# Shaping a minibinder against a Gfo/Idh/MocA-like oxidoreductase

The target is a Gfo/Idh/MocA-like oxidoreductase N-terminal domain-containing protein from Acidobacteriota: MKTIPAVLFTLLAGLPVTAADLRLGLVGTDTSHVTAFARLLNDPAVPDHVPGARITAAYKGGTADNPTSSKYVEKYAEELRSKWGVEIVPRIEDLCGKVDAILLTSVDGRPHLEEARRIFTCRKPVWIDKPLASTLEDAREIARLARQSGVTWWTSSSLRFADMTTRLKSDGITGVITWGPGPFEEHHHLDLSWYAIHPIEMLYTLMGPGCVEVTRTYTEDADVITGRWKDGRIGTARAARPYGTYGAVVFRGKEVLQSDPKASVGYRGLVVEIVNSFRAGTIPVPVEESLEIFSFMDAALRSKQSGGAPQTLR

The starting design is a minibinder of 69 residues: MLTQEEKIENFIEESKLLKEKYERNMADLLEKMEESKDDAEFQEFLKAQMAFATKMYERRMKKAAEKLN

Predicted starting complex, target first:
């Protein structure tokens, strides 16, 4: 977790405070995230404004057989254009000369691999919204292509950086339970990737990598997914249907620490980390951890298909 | 082996639990819709979850009634 440089600049009389905003490009305008991010970044008058970057250009994209996407892609593109001053471009590659960094924000994970392939030709830093992909194979291929292209990139759910989660981070954690909503989307092979990714990302933020085996108890109302870590710790995520609240419990030796049910789960923490990452050239979430999360969800799917039997990560 | 009277009592109790769960799910979703009036995409997402809850309730009630046979 890093301090915002703008706060530090008030410590020294000679420090400049007028650095130009980074220009950010969007790929995919079919999620409410893009308008929420634009509000935080582009409007300095909002109380929760995040300085240091602006969204300046966007490619619409869209996934025709996903109703969330097809219903809203044009509406959000028009809002970006008319309310937030964003230029809509006809091709992903048109962004390359217009922006300093790219946000891949397509709501459906299926097009992410092909969108990322084109985005990486820009040779600019990239952040990719959840779900990174709809399959483990595509998640791995995105990582391979980025490495091959020399592109700095990372992915994250907003819940990783929400106050609810970050206030519980510490050394000495011996176990974690997280929870959140877990609806499925029928086209996503990794069923937990659509929404249950949120409590799973919270789990990984608090536990760290190292899960080796997963057991999943599935009913239509809920999933409980339990992971065994190589160091002997146990971490658990619960995903509720039709919807649910977010939360976490952290075990730290004899202490049991619980999230504040009223703590923010909004986007500001994520947007701050995105801007800091692009400005500093840092990667807040290691790629190997993000790929392990996909291995975790793959093992969870295999456990569900095997009547709840334990499954190793592959 | 259950008597017909025992089957009817089980159905009444199961029906009551299914209805309570459905009503609880719907109340929670409606509360979330009220909290998010300005997010049209999320409103449509929540409506889809209400439809899911309704279909789940209907399937489970049908299954419970089949046990009377």
């Amino acid at each position: 977790m890093k301090t915002i440089p703008a706060v530090l600049f008030t410590l020294l009389a000679g420090l400049p405070v007028t650095a130009a905003d980074l220009r950010l490009g969007l790929v995919g305008t079919d999620t409410s995230h893009v308008t929420a991010f634009a509000r935080l970044l582009n409007d300095p008058a909002v109380p929760d404004h995040v300085p240091g970057a602006r969204i300046t250009a966007a490619y619409k994209g869209g996934t025709a057989d996903n109703p969330t996407s097809s219903k809203y892609v044009e509406k959000y593109a028009e809002e970006l254009r008319s309310k937030w001053g964003v230029e809509i471009v006809p091709r992903i590659e048109d962004l390359c000369g217009k922006v300093d960094a790219i946000l891949l924000t397509s709501v459906d994970g299926r097009p992410h691999l092909e969108e990322a392939r084109r985005i990486f030709t820009c040779r600019k830093p990239v952040w990719i919204d959840k779900p990174l992909a709809s399959t483990l194979e595509d998640a791995r291929e995105i990582a391979r292509l980025a490495r091959q292209s020399g592109v700095t990139w990372w992915t994250s759910s907003s819940l990783r950086f929400a106050d609810m989660t970050t206030r519980l981070k510490s050394d000495g954690i011996t176990g974690v339970i997280t929870w959140g909503p877990g609806p499925f989307e029928e086209h996503h092979h990794l069923d937990l990737s659509w929404y249950a990714i949120h409590p799973i990302e919270m789990l990984y933020t608090l536990m760290g990598p190292g899960c080796v085996e997963v057991t999943r108890t599935y009913t239509e109302d809920a999933d409980v997914i339990t992971g065994r870590w190589k160091d002997g710790r146990i971490g658990t995520a619960r995903a509720a249907r039709p919807y649910g609240t977010y939360g976490a419990v952290v075990f730290r030796g004899k202490e049991v620490l619980q999230s504040d049910p009223k703590a923010s789960v909004g986007y500001r923490g994520l947007v701050v980390e995105i801007v800091n990452s692009f400005r500093a050239g840092t990667i807040p979430v290691p790629v190997e951890e993000s790929l392990e999360i996909f291995s975790f969800m793959d093992a969870a799917l295999r456990s569900k298909q095997s009547g709840g039997a334990p499954q190793t990560l592959r | 082996m259950l008597t017909q009277e025992e089957k009817i009592e089980n159905f009444i109790e199961e029906s009551k639990l299914l209805k309570e769960k459905y009503e609880r799910n719907m109340a929670d979703l409606l509360e979330k819709m009220e909290e998010s009036k300005d997010d049209a995409e999320f409103q449509e997402f929540l409506k889809a979850q209400m439809a899911f809850a309704t279909k789940m309730y209907e399937r489970r009630m049908k299954k419970a009634a089949e046990k009377l046979n």

The site has two neighboring regions. On its helical side, the target presents Ser32, Thr68, Tyr72 and Tyr76 beside the positively charged Lys71 and Lys75. On its loop side, Pro183, Pro242 and Tyr243, joined by Tyr195 from a helix, offer rings to pack against, next to Arg241 and the acidic pair Glu220 and Asp221. The binder's second helix spans both regions, while its first helix adds contacts on the loop side.

All structures here are predicted, and every statement about binding is inferred from them, not measured. Each trial mutates the best design so far and is compared with it.

## The target's loops and the binder's second helix

Trial 1 puts asparagine in place of the binder's Phe52, which is predicted to destabilize the complex. The phenylalanine ring lies against target Glu220, Arg241 and Pro242, whereas asparagine finds no lasting partner. Binder Gln49 also loses its contact with Pro242. A small polar side chain probably cannot cover this surface.

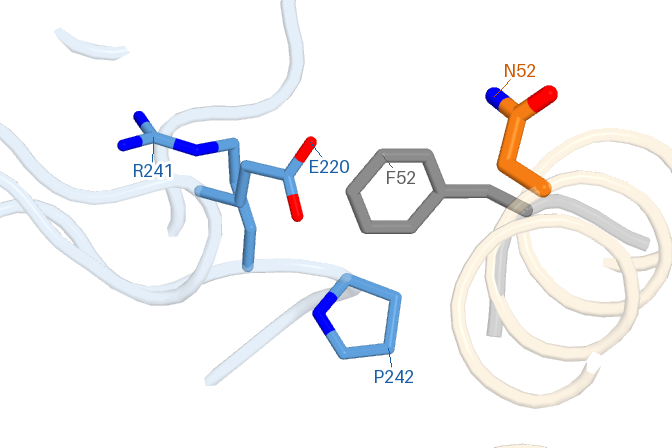
Asparagine in place of Phe52 near target Glu220, Arg241 and Pro242, with the old side chain gray, the new one orange and target residues blue. In every panel, a dashed line is a polar contact in that particular model; the text follows the consensus of the predictions, so the two can differ.

In trial 2, tyrosine in place of Ala53 is predicted to be very damaging. The alanine only grazes target Pro242, and with tyrosine the binder can no longer be placed reliably on the target. A light contact need not mean spare room: the gap may fit a methyl group but not a ring.

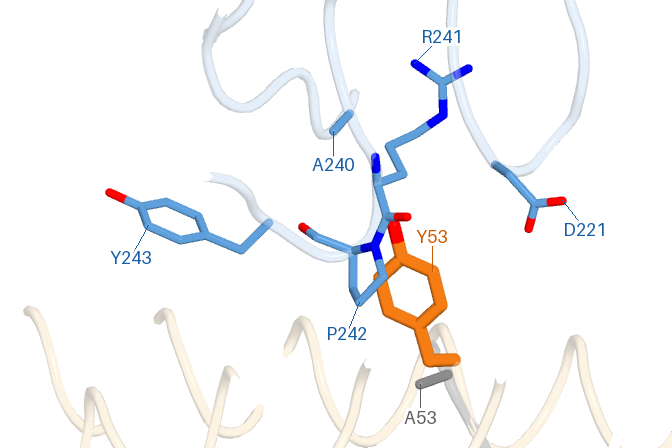
Tyrosine in place of Ala53, laid onto the earlier design's pose, with target Asp221, Ala240, Arg241, Pro242 and Tyr243.

With tyrosine in place of Phe52 in trial 3, the design is less likely to bind, by the model. The ring still meets target Arg241 and Pro242, but packing against Glu220 gives way to a hydrogen bond with its backbone. A hydroxyl must shed water to enter an interface, and the new bond may not repay that cost.

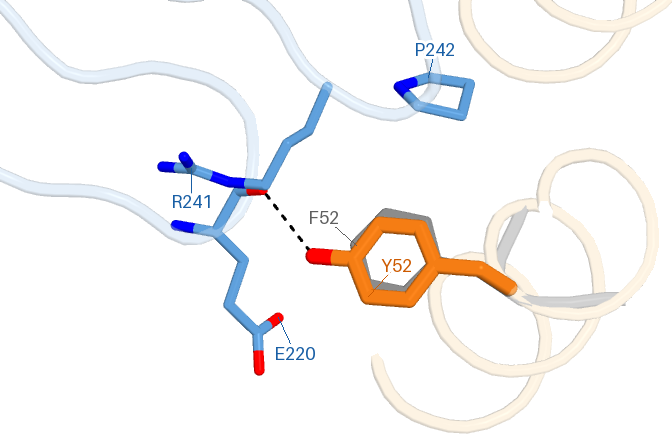
Tyrosine in place of Phe52, beside target Glu220, Arg241 and Pro242.

Trial 4 tries leucine in place of Phe42 and is predicted to be harmful. Phenylalanine rests against target Tyr243, while leucine keeps no consistent contact. Both are hydrophobic, so the reach and flat face of the ring seem to be what counts.

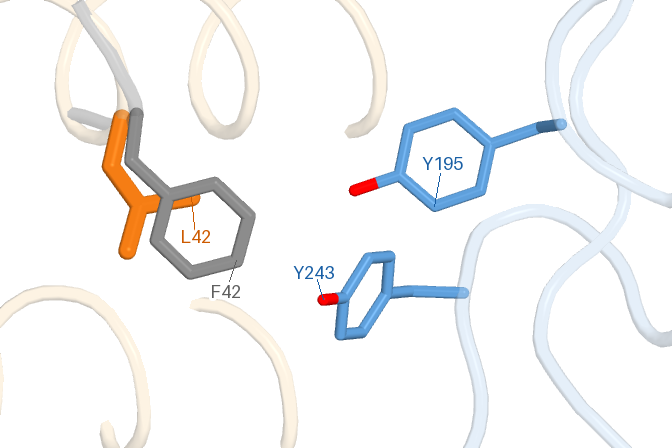
Leucine in place of Phe42, with target Tyr195 and Tyr243.

Histidine in place of Met56, in trial 5, is predicted to destabilize the complex severely. Methionine lies along target Glu220, but the variant yields no trustworthy arrangement from which to read contacts. Perhaps a rigid polar ring fits poorly where a flexible chain can adapt. The starting design remains the best so far.

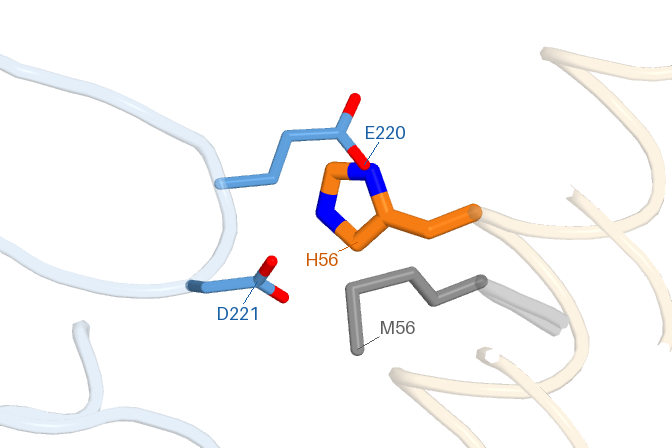
Histidine in place of Met56, near target Glu220 and Asp221.

## The two ends of the interface

Trial 6 combines glutamate in place of Ala40 with arginine in place of Met56, and the pair is predicted to stabilize the complex. Glu40 keeps alanine's packing and backbone hydrogen bond with target Tyr72 and adds a salt bridge to Lys75. Arg56 still lies along target Glu220, and now also packs and forms a salt bridge with Asp221 and hydrogen bonds to the backbones of Glu220 and Arg241. Meanwhile, binder Glu41 trades a hydrogen bond to target Ser32 for one to Tyr76.

Each new charge meets an opposite one, which plausibly explains the gain, though neither mutation can be credited alone. Both are carried forward.

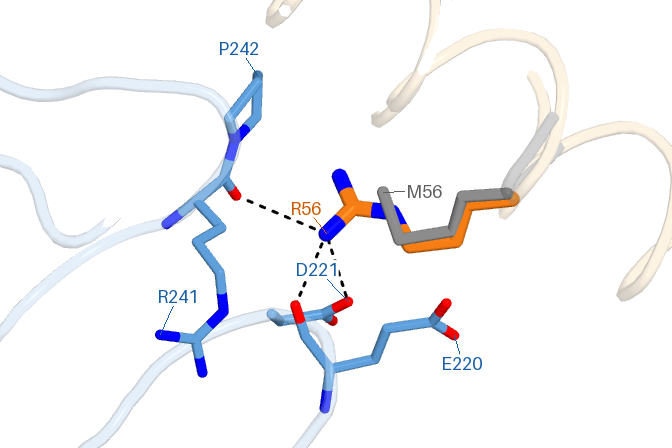
Arginine in place of Met56, with target Glu220, Asp221, Arg241 and Pro242.

Trial 7 puts isoleucine in place of Glu41 and tyrosine in place of Glu44, making the design far less likely to bind, by the model. Glu41 nestles among target Thr31, Thr68, Tyr72 and Tyr76, with hydrogen bonds that include Tyr76 and the Ser32 backbone, while binder Glu44 pairs with target Lys71. The variant has no dependable docked position. Removing both carboxylates probably dismantles this polar network, but their shares cannot be separated.

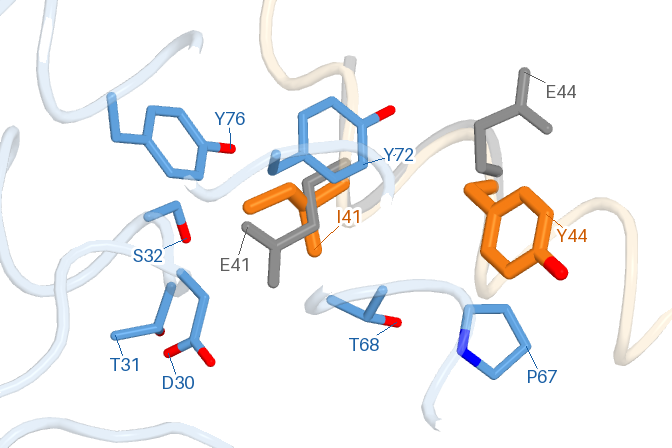
Isoleucine in place of Glu41 and tyrosine in place of Glu44, laid onto the earlier design's pose, with target Asp30, Thr31, Ser32, Pro67, Thr68, Tyr72 and Tyr76.

In trial 8, isoleucine in place of both Asn25 and Phe45 is predicted to be very harmful. Position 25 touches target Pro242 either way. Phe45, however, spans target Pro183, Tyr195 and Tyr243, and isoleucine reaches only Tyr195. Other contacts shift too: binder Glu44 gains packing, Lys21 and Glu41 lose some, and Glu41 drops its hydrogen bond to target Tyr76. The missing ring is the likelier cause, although it is not tested alone.

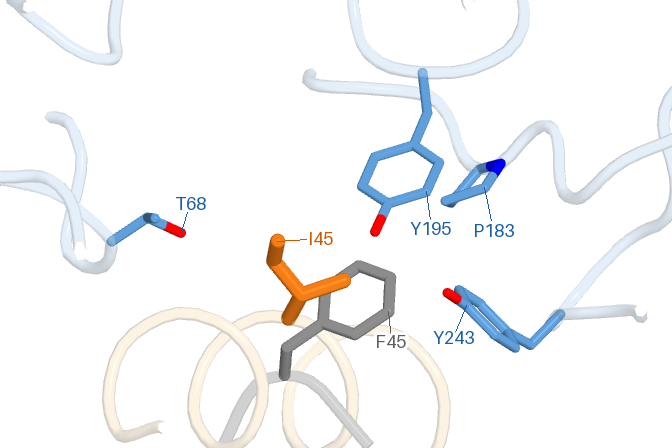
Isoleucine in place of Phe45, among target Thr68, Pro183, Tyr195 and Tyr243.

Trial 9 introduces aspartate in place of Glu44, a mutation predicted to be advantageous. The shorter acid keeps the salt bridge to target Lys71 and adds a hydrogen bond to Tyr72, and binder Glu40 now reaches Lys71 as well. With one methylene fewer, aspartate may position the same charge better and give up less freedom on binding. Asp44 joins Glu40 and Arg56 in the best design so far.

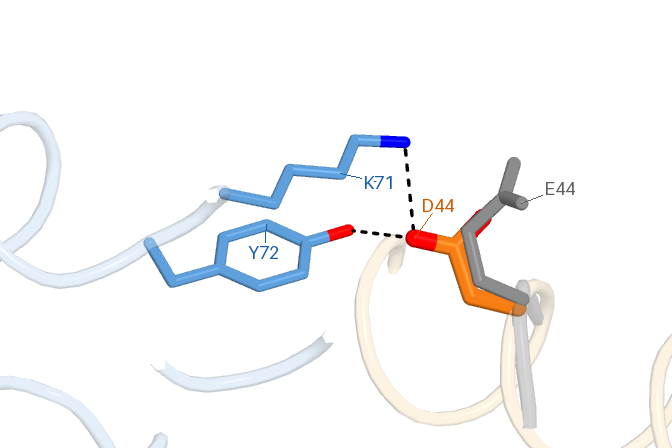
Aspartate in place of Glu44, beside target Lys71 and Tyr72.

## The target's acidic pair

Leucine in place of Arg56, in trial 10, is predicted to be harmless, with no clear gain. Leucine retains only the packing against target Glu220, and binder Arg60 loses its salt bridge to that residue. Arginine's polar bonds thus appear dispensable, perhaps because they barely offset the cost of stripping water from charged groups. This hints that Glu40 matters in trial 6, without proving it. Arg56 stays.

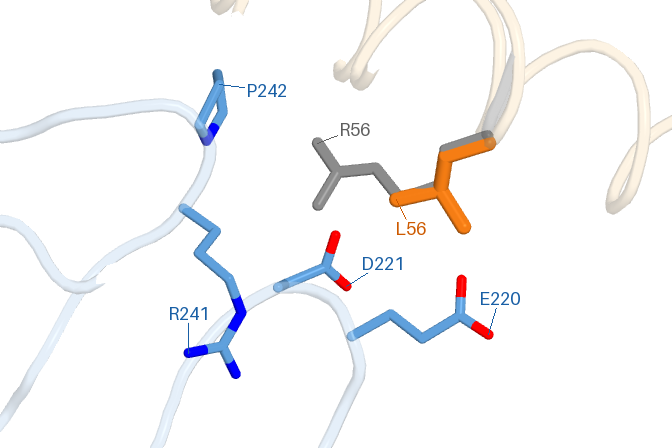
Leucine in place of Arg56, with target Glu220, Asp221, Arg241 and Pro242.

Trial 11 puts lysine in place of Arg56 and is predicted to be damaging. Lysine preserves the contact with target Glu220 and the salt bridge to Asp221 but lacks the backbone hydrogen bonds. Leucine lacks them too, so their absence is not explanation enough. Here binder Phe52 also comes away from target Arg241 and Pro242, which may be the more costly change.

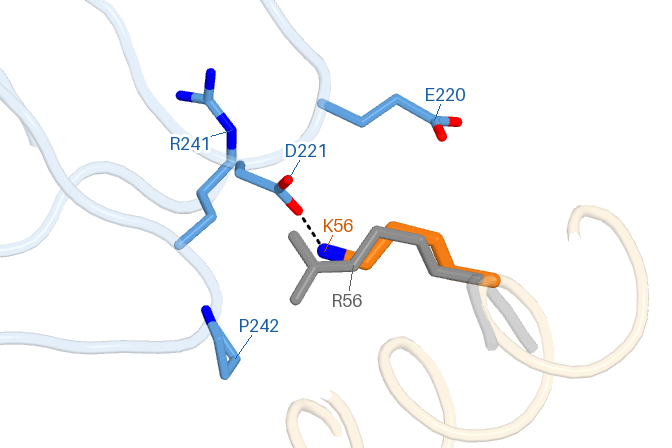
Lysine in place of Arg56, near target Glu220, Asp221, Arg241 and Pro242.

In trial 12, glutamine in place of Arg60 and arginine in place of Lys63 leave the design about as likely to bind, by the model. Position 60 exchanges salt bridges with target Glu220 and Asp221 for a hydrogen bond to Glu220. Position 63, previously unengaged, forms its own salt bridge to Glu220. Positive charge one helical turn along may compensate for the loss. Neither mutation is kept.

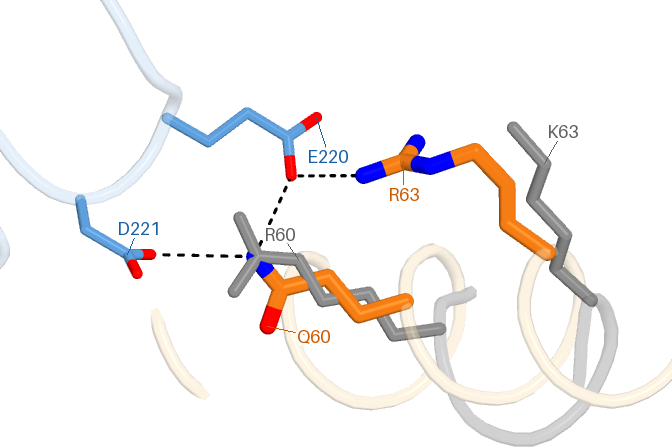
Glutamine in place of Arg60 and arginine in place of Lys63, with target Glu220 and Asp221.

## The target's helices and loops, and the binder's first helix

Trial 13, lysine in place of Glu41, is predicted to destabilize the complex greatly. Lysine still lies against target Thr68, Tyr72 and Tyr76 and touches Thr31, but the hydrogen bonds to Ser32, Tyr72 and Tyr76 disappear. Binder Glu40 also loses its bridge to target Lys71. Filling this niche is apparently insufficient: it seems to need a hydrogen bond acceptor, and lysine's charged tip can only donate.

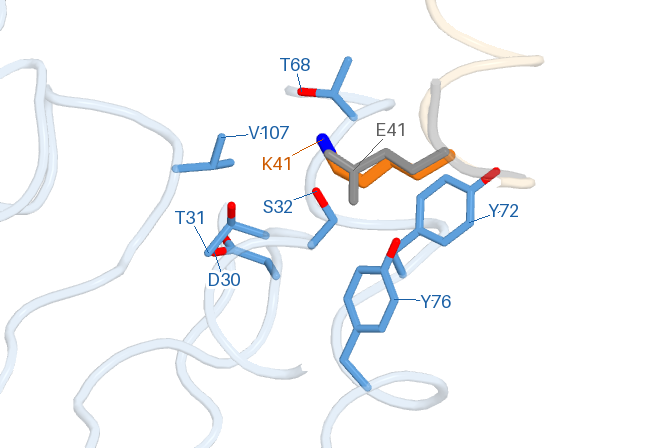
Lysine in place of Glu41, among target Asp30, Thr31, Ser32, Thr68, Tyr72, Tyr76 and Val107.

Trial 14 pairs arginine in place of Gln49 with leucine in place of Arg56, and the combination is predicted to be tolerated, without improvement. Arg49 lies against target Pro183 and Pro242 just as glutamine does. Leu56 again keeps only its packing with target Glu220, and binder Arg60 again loses its bridge there. Since leucine alone changes little, Arg49 appears neutral too, perhaps because either side chain offers methylene groups to the prolines. Neither is adopted.

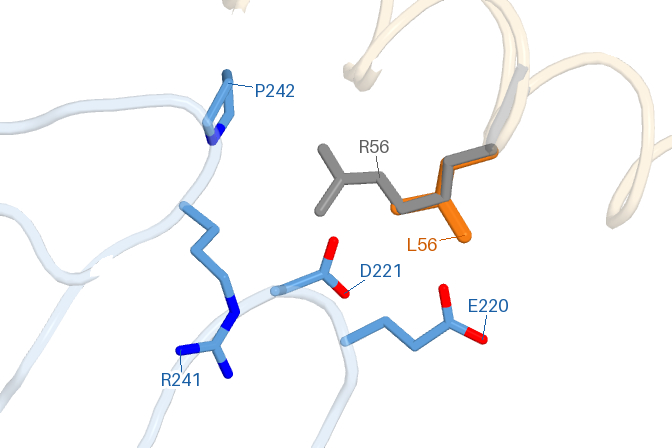
Leucine in place of Arg56, beside target Glu220, Asp221, Arg241 and Pro242.

Phenylalanine in place of Asn25 and valine in place of Glu40, together in trial 15, are predicted to be highly damaging. Position 25 still touches target Pro242. Val40 keeps the contacts with target Tyr72 and leans on Lys75, but cannot form salt bridges to Lys71 or Lys75. Binder Asp39 and Glu41 gain hydrogen bonds to target Ser32, while Glu41 loses those to Tyr72 and Tyr76, and binder Lys21 stops packing against target Asp221. Lost charge at 40, added bulk at 25, or both could be responsible.

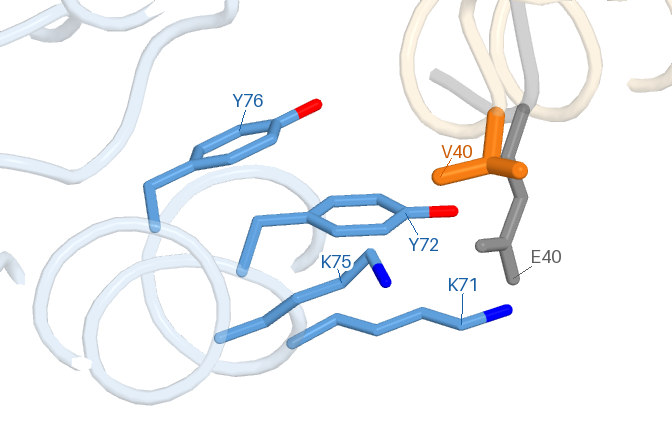
Valine in place of Glu40, with target Lys71, Tyr72, Lys75 and Tyr76.

Trial 16 puts valine in place of Phe52 and glutamate in place of Arg60, which is predicted to be harmful. Valine gives up all the ring's contacts, and binder Gln49 leaves target Pro242, as in trial 1. Glu60 replaces salt bridges to the acidic pair with a negative charge close to target Glu220. Binder Arg56 gains a bridge to Glu220 but loses its bond to the target's Arg241 backbone, and binder Glu40 parts from target Lys71. Lost packing and repulsion are both plausible causes.

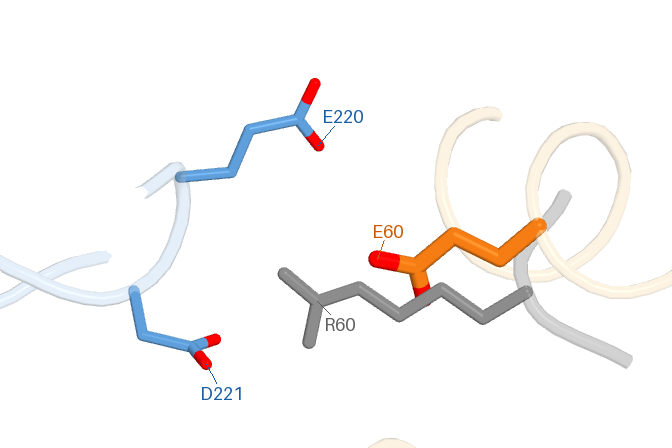
Glutamate in place of Arg60, near target Glu220 and Asp221.

In trial 17, glutamate in place of Ala27 is predicted to be harmless but no better, and is not kept. Neither side chain engages the target from this spot on the first helix. The bridge from binder Glu40 to target Lys71 disappears for no evident reason, and the unchanged outcome suggests that it contributes little.

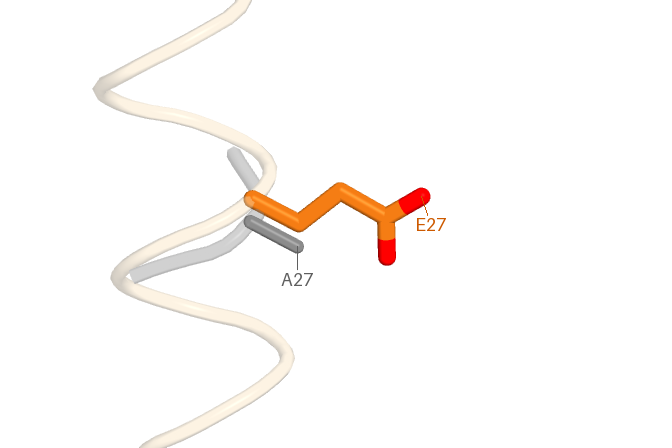
Glutamate in place of Ala27, with no target residue close enough to be drawn.

## The whole interface

The best design overall comes from trial 9, with glutamate in place of Ala40, aspartate in place of Glu44 and arginine in place of Met56. By the model, it is far more likely to bind than the starting design, and its interface is predicted with confidence.

Its sequence is: MLTQEEKIENFIEESKLLKEKYERNMADLLEKMEESKDDEEFQDFLKAQMAFATKRYERRMKKAAEKLN

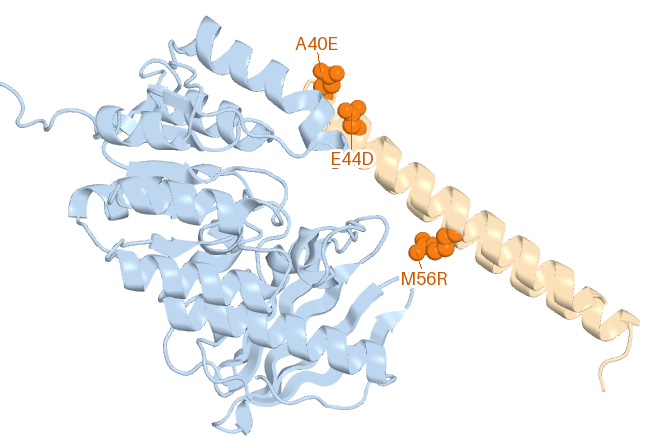
The final complex, with the target pale blue, the binder pale orange and the mutated side chains Glu40, Asp44 and Arg56 as orange spheres.

Against the target's helices, the predictions favor a cluster of binder acids: Glu40 facing Lys75, Glu41 hydrogen bonding among Ser32, Tyr72 and Tyr76, and the short Asp44 meeting Lys71 and Tyr72. Across the target's prolines and neighboring tyrosines, they favor phenylalanine at binder positions 42 and 52, probably also at 45, and a small residue at 53. Position 49 accepts glutamine or arginine.

Near target Glu220 and Asp221, the favored design supplies positive charge through Lys21, Arg56, Arg59 and Arg60. There is some latitude here, since leucine serves about as well at 56, and glutamine at 60 is tolerated alongside arginine at 63.

The predictions argue against shrinking the phenylalanines, adding a hydroxyl at 52, placing a large ring at 53, reversing the charge at 41, or using histidine or lysine at 56. On the weaker evidence of paired mutations, they also discourage hydrophobic replacements in the acidic cluster and an acid at 60.